# Shaping a nanobody against transcription elongation factor GreAB

The starting design was a 122-residue nanobody directed at transcription elongation factor GreAB from Bacteroidota.

Target sequence: MVRQGKDKRPVCSFYSGSGQDQLIVLGALRIYSTIQSIFLTLIALEMKDNIQITELDYVRLCGLVNSVKNLKTVELKNLSFLGEEIKRAERVSSEQIAPDFVTMNSQVEVIDLDTGRPMVVKLVYPKNADFKVGNISVLSPLGAALLGYRTGSIISFEVPKGIKRMEIKRILYQPEANGEYLV

Starting nanobody: QVQLQESGGGLVQAGGSLRLSCAKSGRTYDIFYVGWFRQAPGKEREFVAAIDESNGKTNYADSVKGRFTILRDKGMNTAYLQMNSLEPEDTAVYYCAADTFGLMTGDDDLFWGQGTQVTVSS

Backbone model:
Amino acid sequence: MVRQGKDKRPVCSFYSGSGQDQLIVLGALRIYSTIQSIFLTLIALEMKDNIQITELDYVRLCGLVNSVKNLKTVELKNLSFLGEEIKRAERVSSEQIAPDFVTMNSQVEVIDLDTGRPMVVKLVYPKNADFKVGNISVLSPLGAALLGYRTGSIISFEVPKGIKRMEIKRILYQPEANGEYLV
Amino acid sequence: QVQLQESGGGLVQAGGSLRLSCAKSGRTYDIFYVGWFRQAPGKEREFVAAIDESNGKTNYADSVKGRFTILRDKGMNTAYLQMNSLEPEDTAVYYCAADTFGLMTGDDDLFWGQGTQVTVSS
Repeated sequence: MVRQGKDKRPVCSFYSGSGQDQLIVLGALRIYSTIQSIFLTLIALEMKDNIQITELDYVRLCGLVNSVKNLKTVELKNLSFLGEEIKRAERVSSEQIAPDFVTMNSQVEVIDLDTGRPMVVKLVYPKNADFKVGNISVLSPLGAALLGYRTGSIISFEVPKGIKRMEIKRILYQPEANGEYLV
Repeated sequence: QVQLQESGGGLVQAGGSLRLSCAKSGRTYDIFYVGWFRQAPGKEREFVAAIDESNGKTNYADSVKGRFTILRDKGMNTAYLQMNSLEPEDTAVYYCAADTFGLMTGDDDLFWGQGTQVTVSS
């Protein structure tokens, strides 16, 4: 963790890019395809909700992302998704994050939009996952989709039976809203 | 999809042991938990045991703790339920279940085997 200048906040170095290829300019058809791809990407970005993550959660999640080595295929997919989400997240102090954002160790009520059934889950780090009490890992499909989103958001995630869509109905407990900034 | 096939059920005397097997096939890479449920006649299906496929952590219903052990092979395509010190109250159809959601709950999100009968005689 090395930073210069006035911003001393750590930044995840979660990077696994391929080598830098020196491929040079192509034809006009390539330019057209690139413009179309950029346009579709911009539309997709405008459809994503803004998310917020506390600075403490950001640092701990960076540690998690960099320390996991023997993951299963489903955890690798969710880890990659989670890495993308924390990179785009607005980082906020634990004291300033609004109480309607899902943070680590928050207890959340969600509604399955296909069935209308509510469920209550607590978003935890993998070591604390315990389905008997509703503690879901941040590396699970639902857990990875919840982090940083606010009440009213509709989240989507892939499971083998298809795409699940859920609404974050309310946050029943957020550590930061209760003055617990170090949990 | 995920397909599950149980085997190893049967008739056993009280105090005896059985080992159930659950062969997994299909899209098994997406499985987060594997576990066992059971349903006795006239009762609702109840949780028995589960294992977290990522870290190997196990969970047991209180009624079977110390008597049952959930295991998996190294390839993680077969799960076992070792049942020791069996009691007549353990008589049930035992179902293997695979969770791809992250909670091991919600029948709509679980994949189920066809079940295997376990009968414990006194």

Residues are numbered sequentially along each chain, not by an antibody scheme. Every structure here, like every gain, loss or tie, was computed rather than measured.

The nanobody's CDR1 lay against a target helix, where Asp30 formed a salt bridge with the target's Lys77. Binder residues Tyr33, Phe47, Ala50, Asn59 and Met104 gathered around the target's loop residue Phe131. In CDR3, Phe101 and Leu103 covered a hydrophobic patch around target Met119, while Asp109 paired with target Lys164. This design was the first running best.

## Y29K and G102V

With Y29K in CDR1 and G102V in CDR3, the design ranked far worse. Tyr29 had rested on target Thr73, and Gly102 had grazed Ile136 and Ser140. The variant could not be placed reliably; a branched valine may have lacked room where glycine fitted.

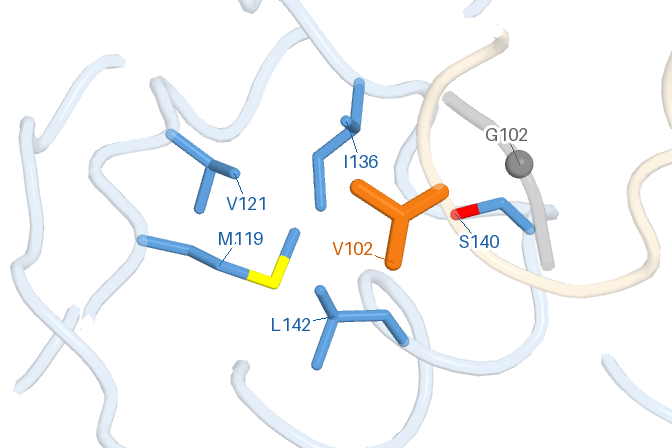
G102V beside target Met119, Ile136, Ser140 and Leu142, with the old side chain gray, the new orange and target residues blue. Each close-up shows one of several predicted models, with close polar atoms joined by dashes; the text counts only contacts that most of the models share.

## Y29F and G102S

Pairing Y29F with G102S also gave a far poorer predicted binder. These milder edits removed a hydroxyl from the ring near target Thr73 and added only a small side chain at 102, yet no dependable pose emerged. A need for glycine would explain both designs, although Tyr29 changed each time.

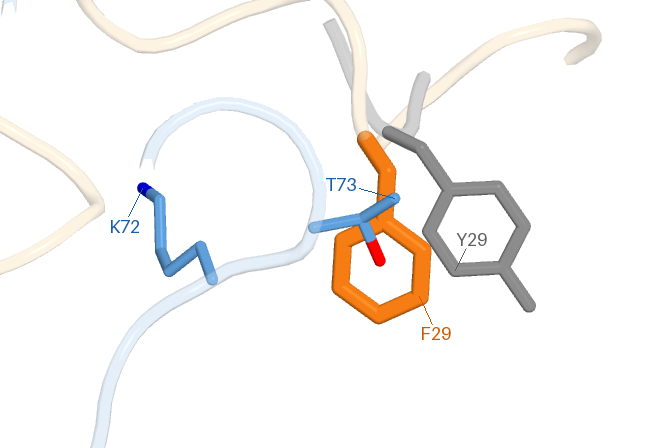
Y29F laid onto the earlier pose, near target Lys72 and Thr73.

## R27K and D30E

The CDR1 edits R27K and D30E left the ranking about level and were not kept. Arg27 had sat near the like-charged target Lys77, whereas Lys27 made no lasting contact. Glu30 lay against target Glu75, giving up aspartate's salt bridge to Lys77. Relieved repulsion may have offset lost attraction.

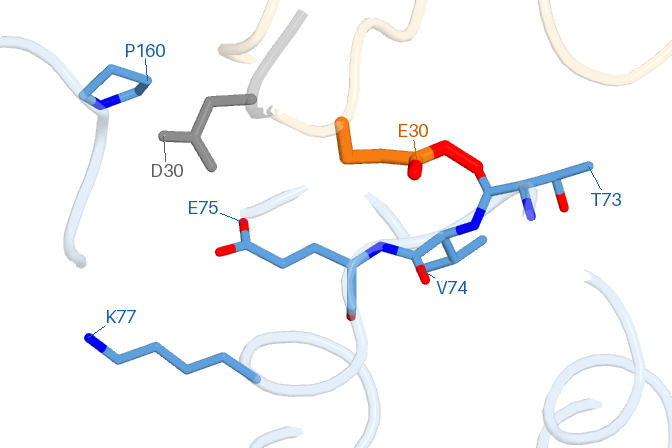
D30E with target Glu75, Lys77 and Pro160.

## F32N and T105L

Predicted binding was far weaker with F32N in CDR1 and T105L in CDR3. Phe32 had covered target Glu75 and Ser140, while Thr105 had no regular partner. The model gave no trustworthy pose, plausibly because a small amide could not replace the ring's broad surface.

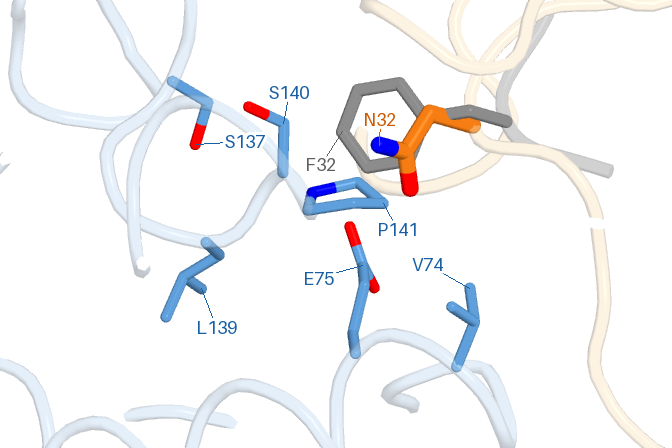
F32N among target Val74, Glu75, Leu139 and Ser140.

## A50S and E53D

The design carrying A50S and E53D, both in CDR2, ranked worse. Ser50 still met target Phe131, but brought a hydroxyl to a nonpolar contact. The shorter Asp53 hardly reached target Lys72, against which glutamate had lain, and binder Lys57 lost its hydrogen bond to the Ala129 backbone.

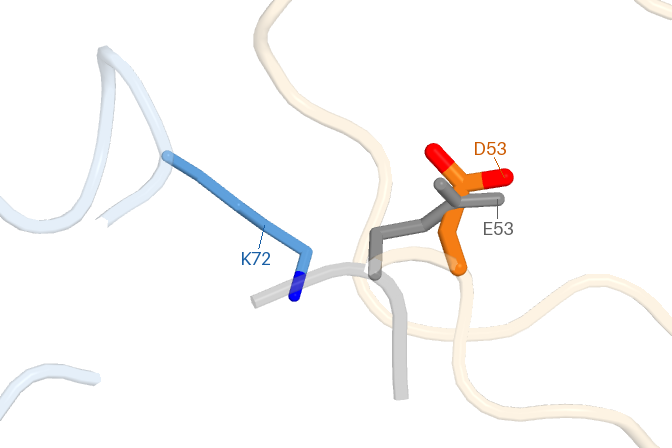
E53D beside target Lys72.

## Y33F and L103F

Y33F in CDR1 with L103F in CDR3 made a poorer predicted binder. Phe33 kept the contact with target Phe131. Phe103 retained Met119 and Ile136 but lost Val121, and the binder's Phe101 traded Met119 and Leu142 for Val159. The added ring may have crowded its neighbour.

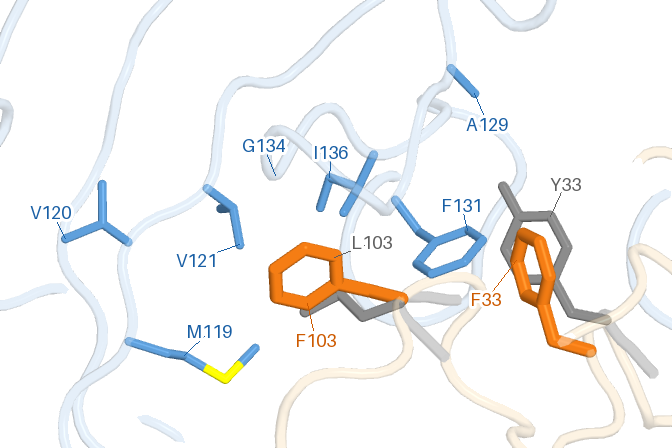
L103F and Y33F with target Met119, Val121, Phe131 and Ile136.

## G106L and F111Y

With the CDR3 edits G106L and F111Y, the design ranked better and became the running best. Leu106 reached target Met119, adding nonpolar contact where glycine had offered none. Tyr111 stayed on Pro160 but released Lys161. Binder Phe101 left Met119 and formed a backbone-to-backbone hydrogen bond with target Leu142, suggesting a better-seated loop.

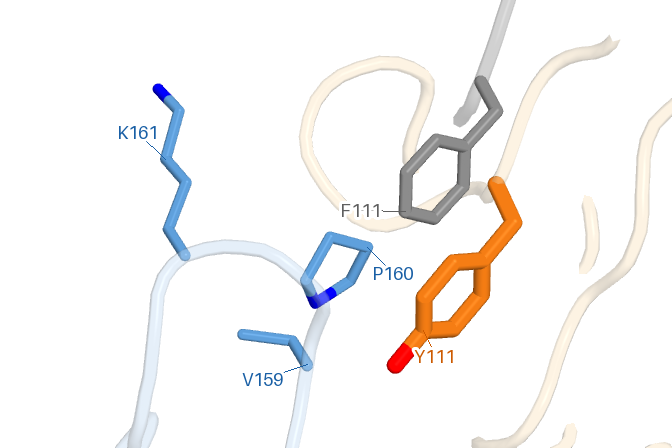
F111Y beside target Val159, Pro160 and Lys161.

## F32L and Y111F

Predicted binding weakened with F32L and the reversal Y111F. Phe32 had by now lain across target Ser137, Leu139 and Ser140; the smaller leucine met Val74 and Ser140. Phe111 regained Lys161, but binder Phe101 lost its hydrogen bond to Leu142. Leu106 alone evidently did not secure that bond.

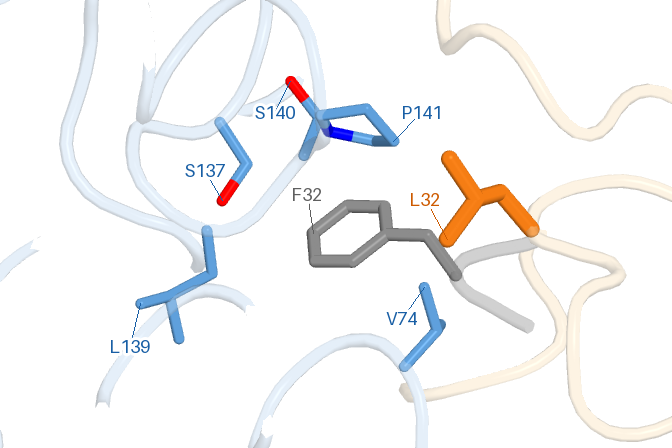
F32L with target Val74, Ser137, Leu139 and Ser140.

## Y33N and D109W

Combining Y33N with D109W in CDR3 produced a far poorer predicted binder, with no reliable pose. The edits removed both the ring against target Phe131 and the carboxylate paired with Lys164. Either loss could have been responsible.

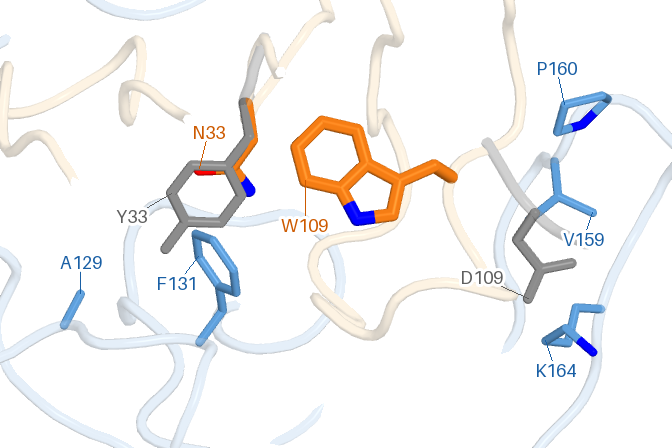
D109W and Y33N laid onto the earlier pose, near target Phe131, Val159 and Lys164.

## F32W and S54V

F32W, together with S54V in CDR2, strengthened predicted binding, and both were carried forward. Trp32 kept target Ser137, Leu139 and Ser140 while extending to Val74, Glu75 and Pro141, a spread suited to its larger ring system. Val54 met Glu75, where serine had made no stable contact. Binder Asn55 also gained a hydrogen bond to the target's Ala129 backbone, and Lys57 settled against Asp130.

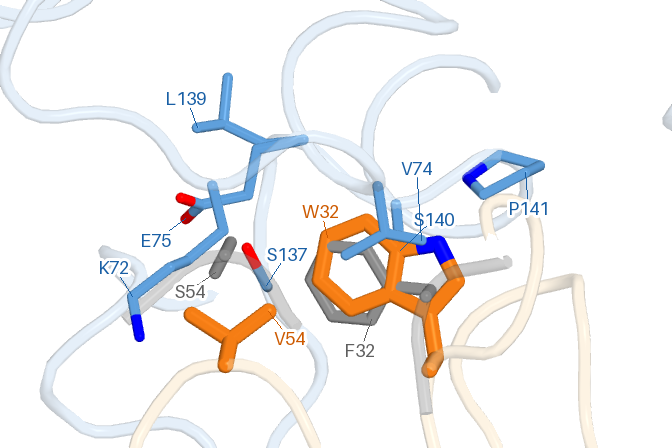
F32W and S54V among target Val74, Glu75, Ser137, Leu139, Ser140 and Pro141.

## I31W and D52E

The design with I31W in CDR1 and D52E in CDR2 ranked worse. Ile31 had skimmed target Val74, whereas Trp31 lay on Pro160; residue 52 remained marginal near Ala129. The pose shifted, and binder Trp32 lost Val74, Glu75 and Pro141. The new contacts apparently did not repay that loss.

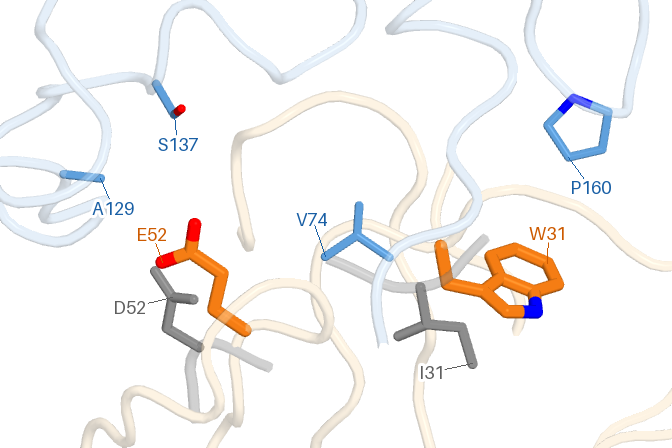
I31W and D52E with target Val74, Ala129, Ser137 and Pro160.

## Y33K and T100S

Predicted binding fell sharply with Y33K and the CDR3 edit T100S, and no convincing pose remained. Thr100 had only brushed target Pro141. The likelier cause was replacing the ring against Phe131 with a flexible, charged chain, though the effects were not separated.

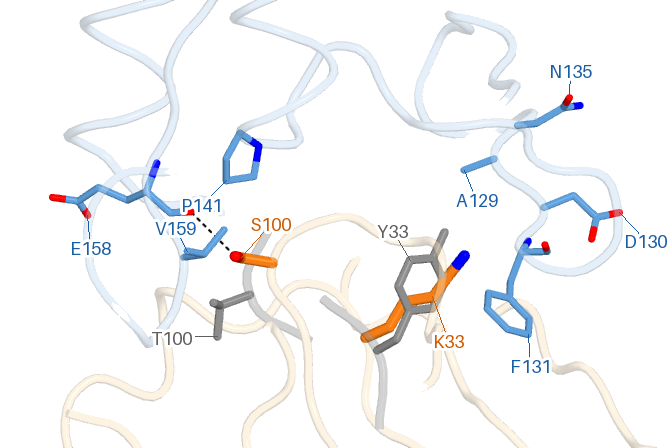
Y33K and T100S near target Phe131 and Pro141.

## G102K and D108S

G102K and D108S, both in CDR3, ranked far worse. The original residues had made only light contact, Gly102 with target Ile136 and Ser140, and Asp108 with Lys161. Once more, a design lacking Gly102 could not be docked with confidence, hinting that its small size or backbone freedom mattered.

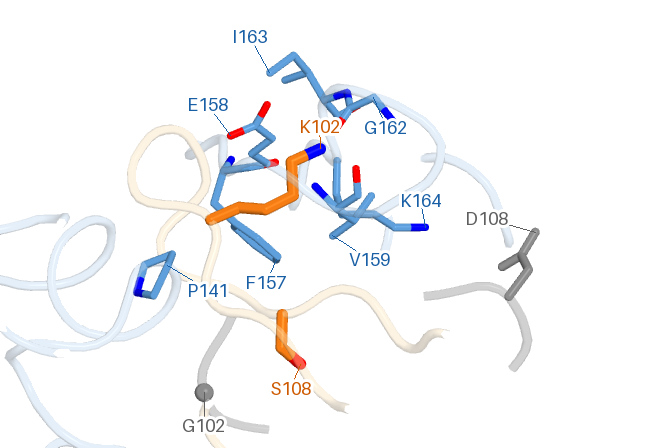
D108S and G102K laid onto the earlier pose, near target Pro141, Phe157, Val159 and Lys164.

## V54I and T100Y

The V54I and T100Y variant was a far poorer predicted binder. Ile54 moved from target Glu75 to Val74, which binder Trp32 lost, and Tyr100 lay on Pro160 instead of near Pro141. Binder Asn55 and Lys57 lost their hold on Ala129 and Asp130, perhaps because the extra bulk displaced CDR2.

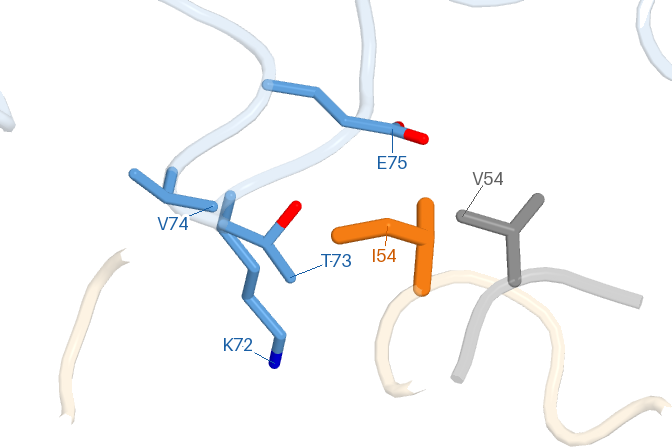
V54I beside target Val74 and Glu75.

## W32I and T100V

With W32I and T100V, predicted binding was much weaker. Of tryptophan's target partners, Ile32 kept only Ser140. Val100, shaped like threonine but without its hydroxyl, grazed Pro141 and Pro160. The CDR2 contacts with target Ala129 and Asp130 also went. The result fitted a preference for a broad aromatic at 32.

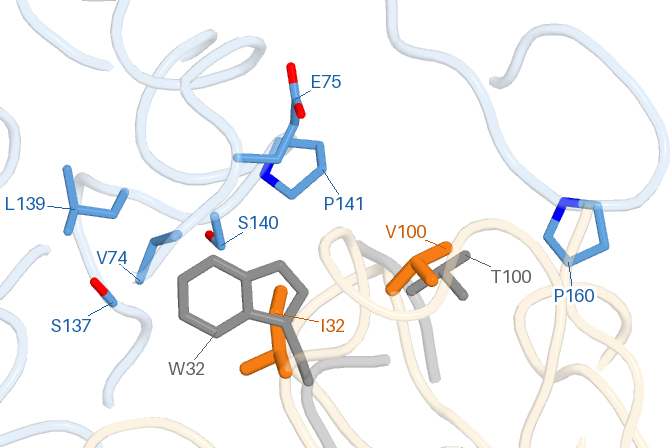
W32I and T100V with target Val74, Glu75, Ser140, Pro141 and Pro160.

## L110A and Y111R

L110A and Y111R, late in CDR3, ranked far worse. Ala110 lost leucine's light touch on target Pro160, and Arg111 scarcely met the proline that tyrosine had covered. Binder Lys57 lost its salt bridge to Asp130, and Phe101 its backbone hydrogen bond to Ser140, suggesting a disturbance beyond the edited site.

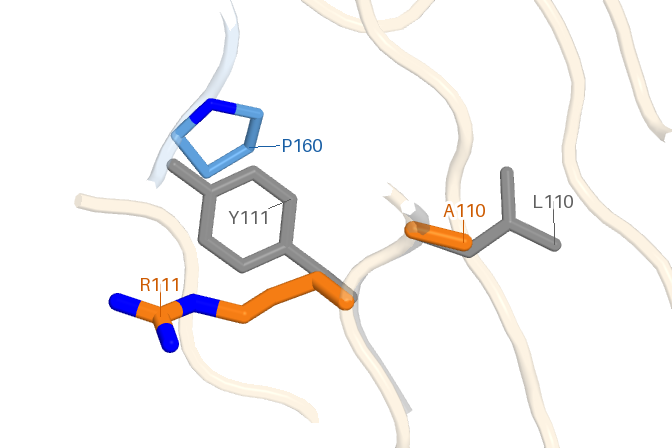
Y111R and L110A beside target Pro160.

## D108E and L110G

D108E with L110G gave far weaker predicted binding. Both positions remained in glancing contact, with target Lys161 and Pro160 respectively, so local contacts did not explain the drop. Farther away, binder Trp32 lost Pro141 and Lys57 its salt bridge. Leu110 may have supported the loop's shape.

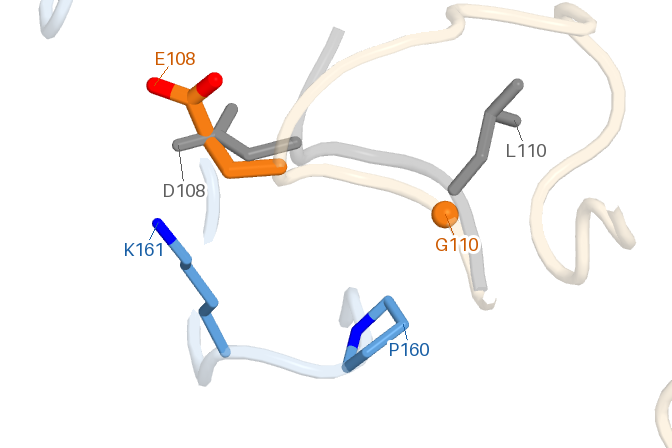
D108E and L110G near target Pro160 and Lys161.

## L103S and D107I

The CDR3 edits L103S and D107I ranked better and were kept. Leu103 had pressed against target Ile136 and Leu142; serine only skirted them and Met119. Residue 107 had no persistent partner before or after. Binder Leu106 gained target Met166, possibly because the smaller Ser103 let the loop settle, but the contacts explained little of the gain.

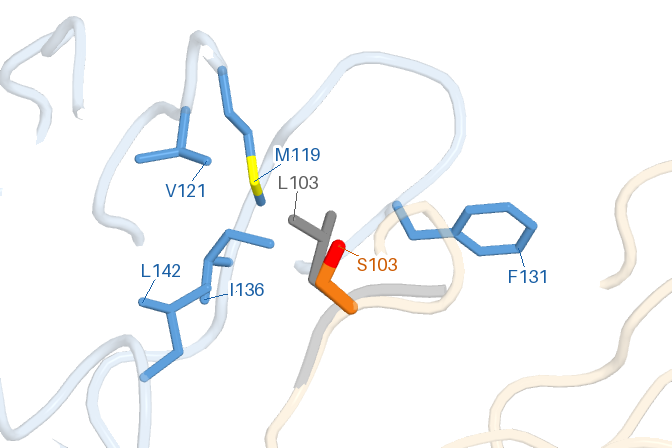
L103S with target Met119, Ile136 and Leu142.

## The resulting nanobody

That design was the overall best. Carrying F32W, S54V, L103S, G106L, D107I and F111Y, it ranked far better than the start and had a confidently predicted interface.

Final nanobody: QVQLQESGGGLVQAGGSLRLSCAKSGRTYDIWYVGWFRQAPGKEREFVAAIDEVNGKTNYADSVKGRFTILRDKGMNTAYLQMNSLEPEDTAVYYCAADTFGSMTLIDDLYWGQGTQVTVSS

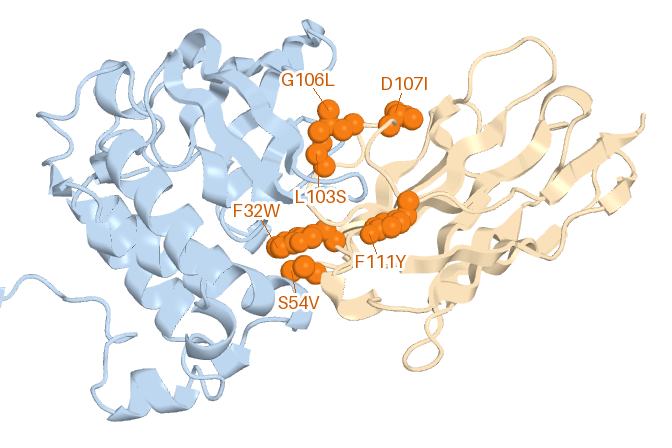
The whole final complex, with the target pale blue, the binder pale orange and side chains differing from the start as orange spheres.

## What this target wants from a binder

Because edits came in pairs, preferences at single positions are inferences. The predictions favor tryptophan at binder position 32, spanning target Val74, Glu75 and the Ser137–Pro141 stretch, with valine nearby at 54. They also favor Tyr33 within a largely nonpolar cradle for target Phe131.

In CDR3, the favored arrangement has Phe101 against target Pro141, Phe157 and Val159, its backbone bonded to Ser140 and Leu142. Leucine at 106 covers the target's Met119 and Met166, tyrosine at 111 covers Pro160, and a small residue suffices at 103. Binder Asp30, Lys57 and Asp109 supply complementary charges for target Lys77, Asp130 and Lys164, although the first appeared negotiable.

The predictions disfavor smaller side chains at 32, nonaromatic residues at 33 and 111, and extra bulk at 31 or 103. Thr100, Gly102 and Leu110 look best left alone: despite their light contacts, every design that changed one ranked far worse.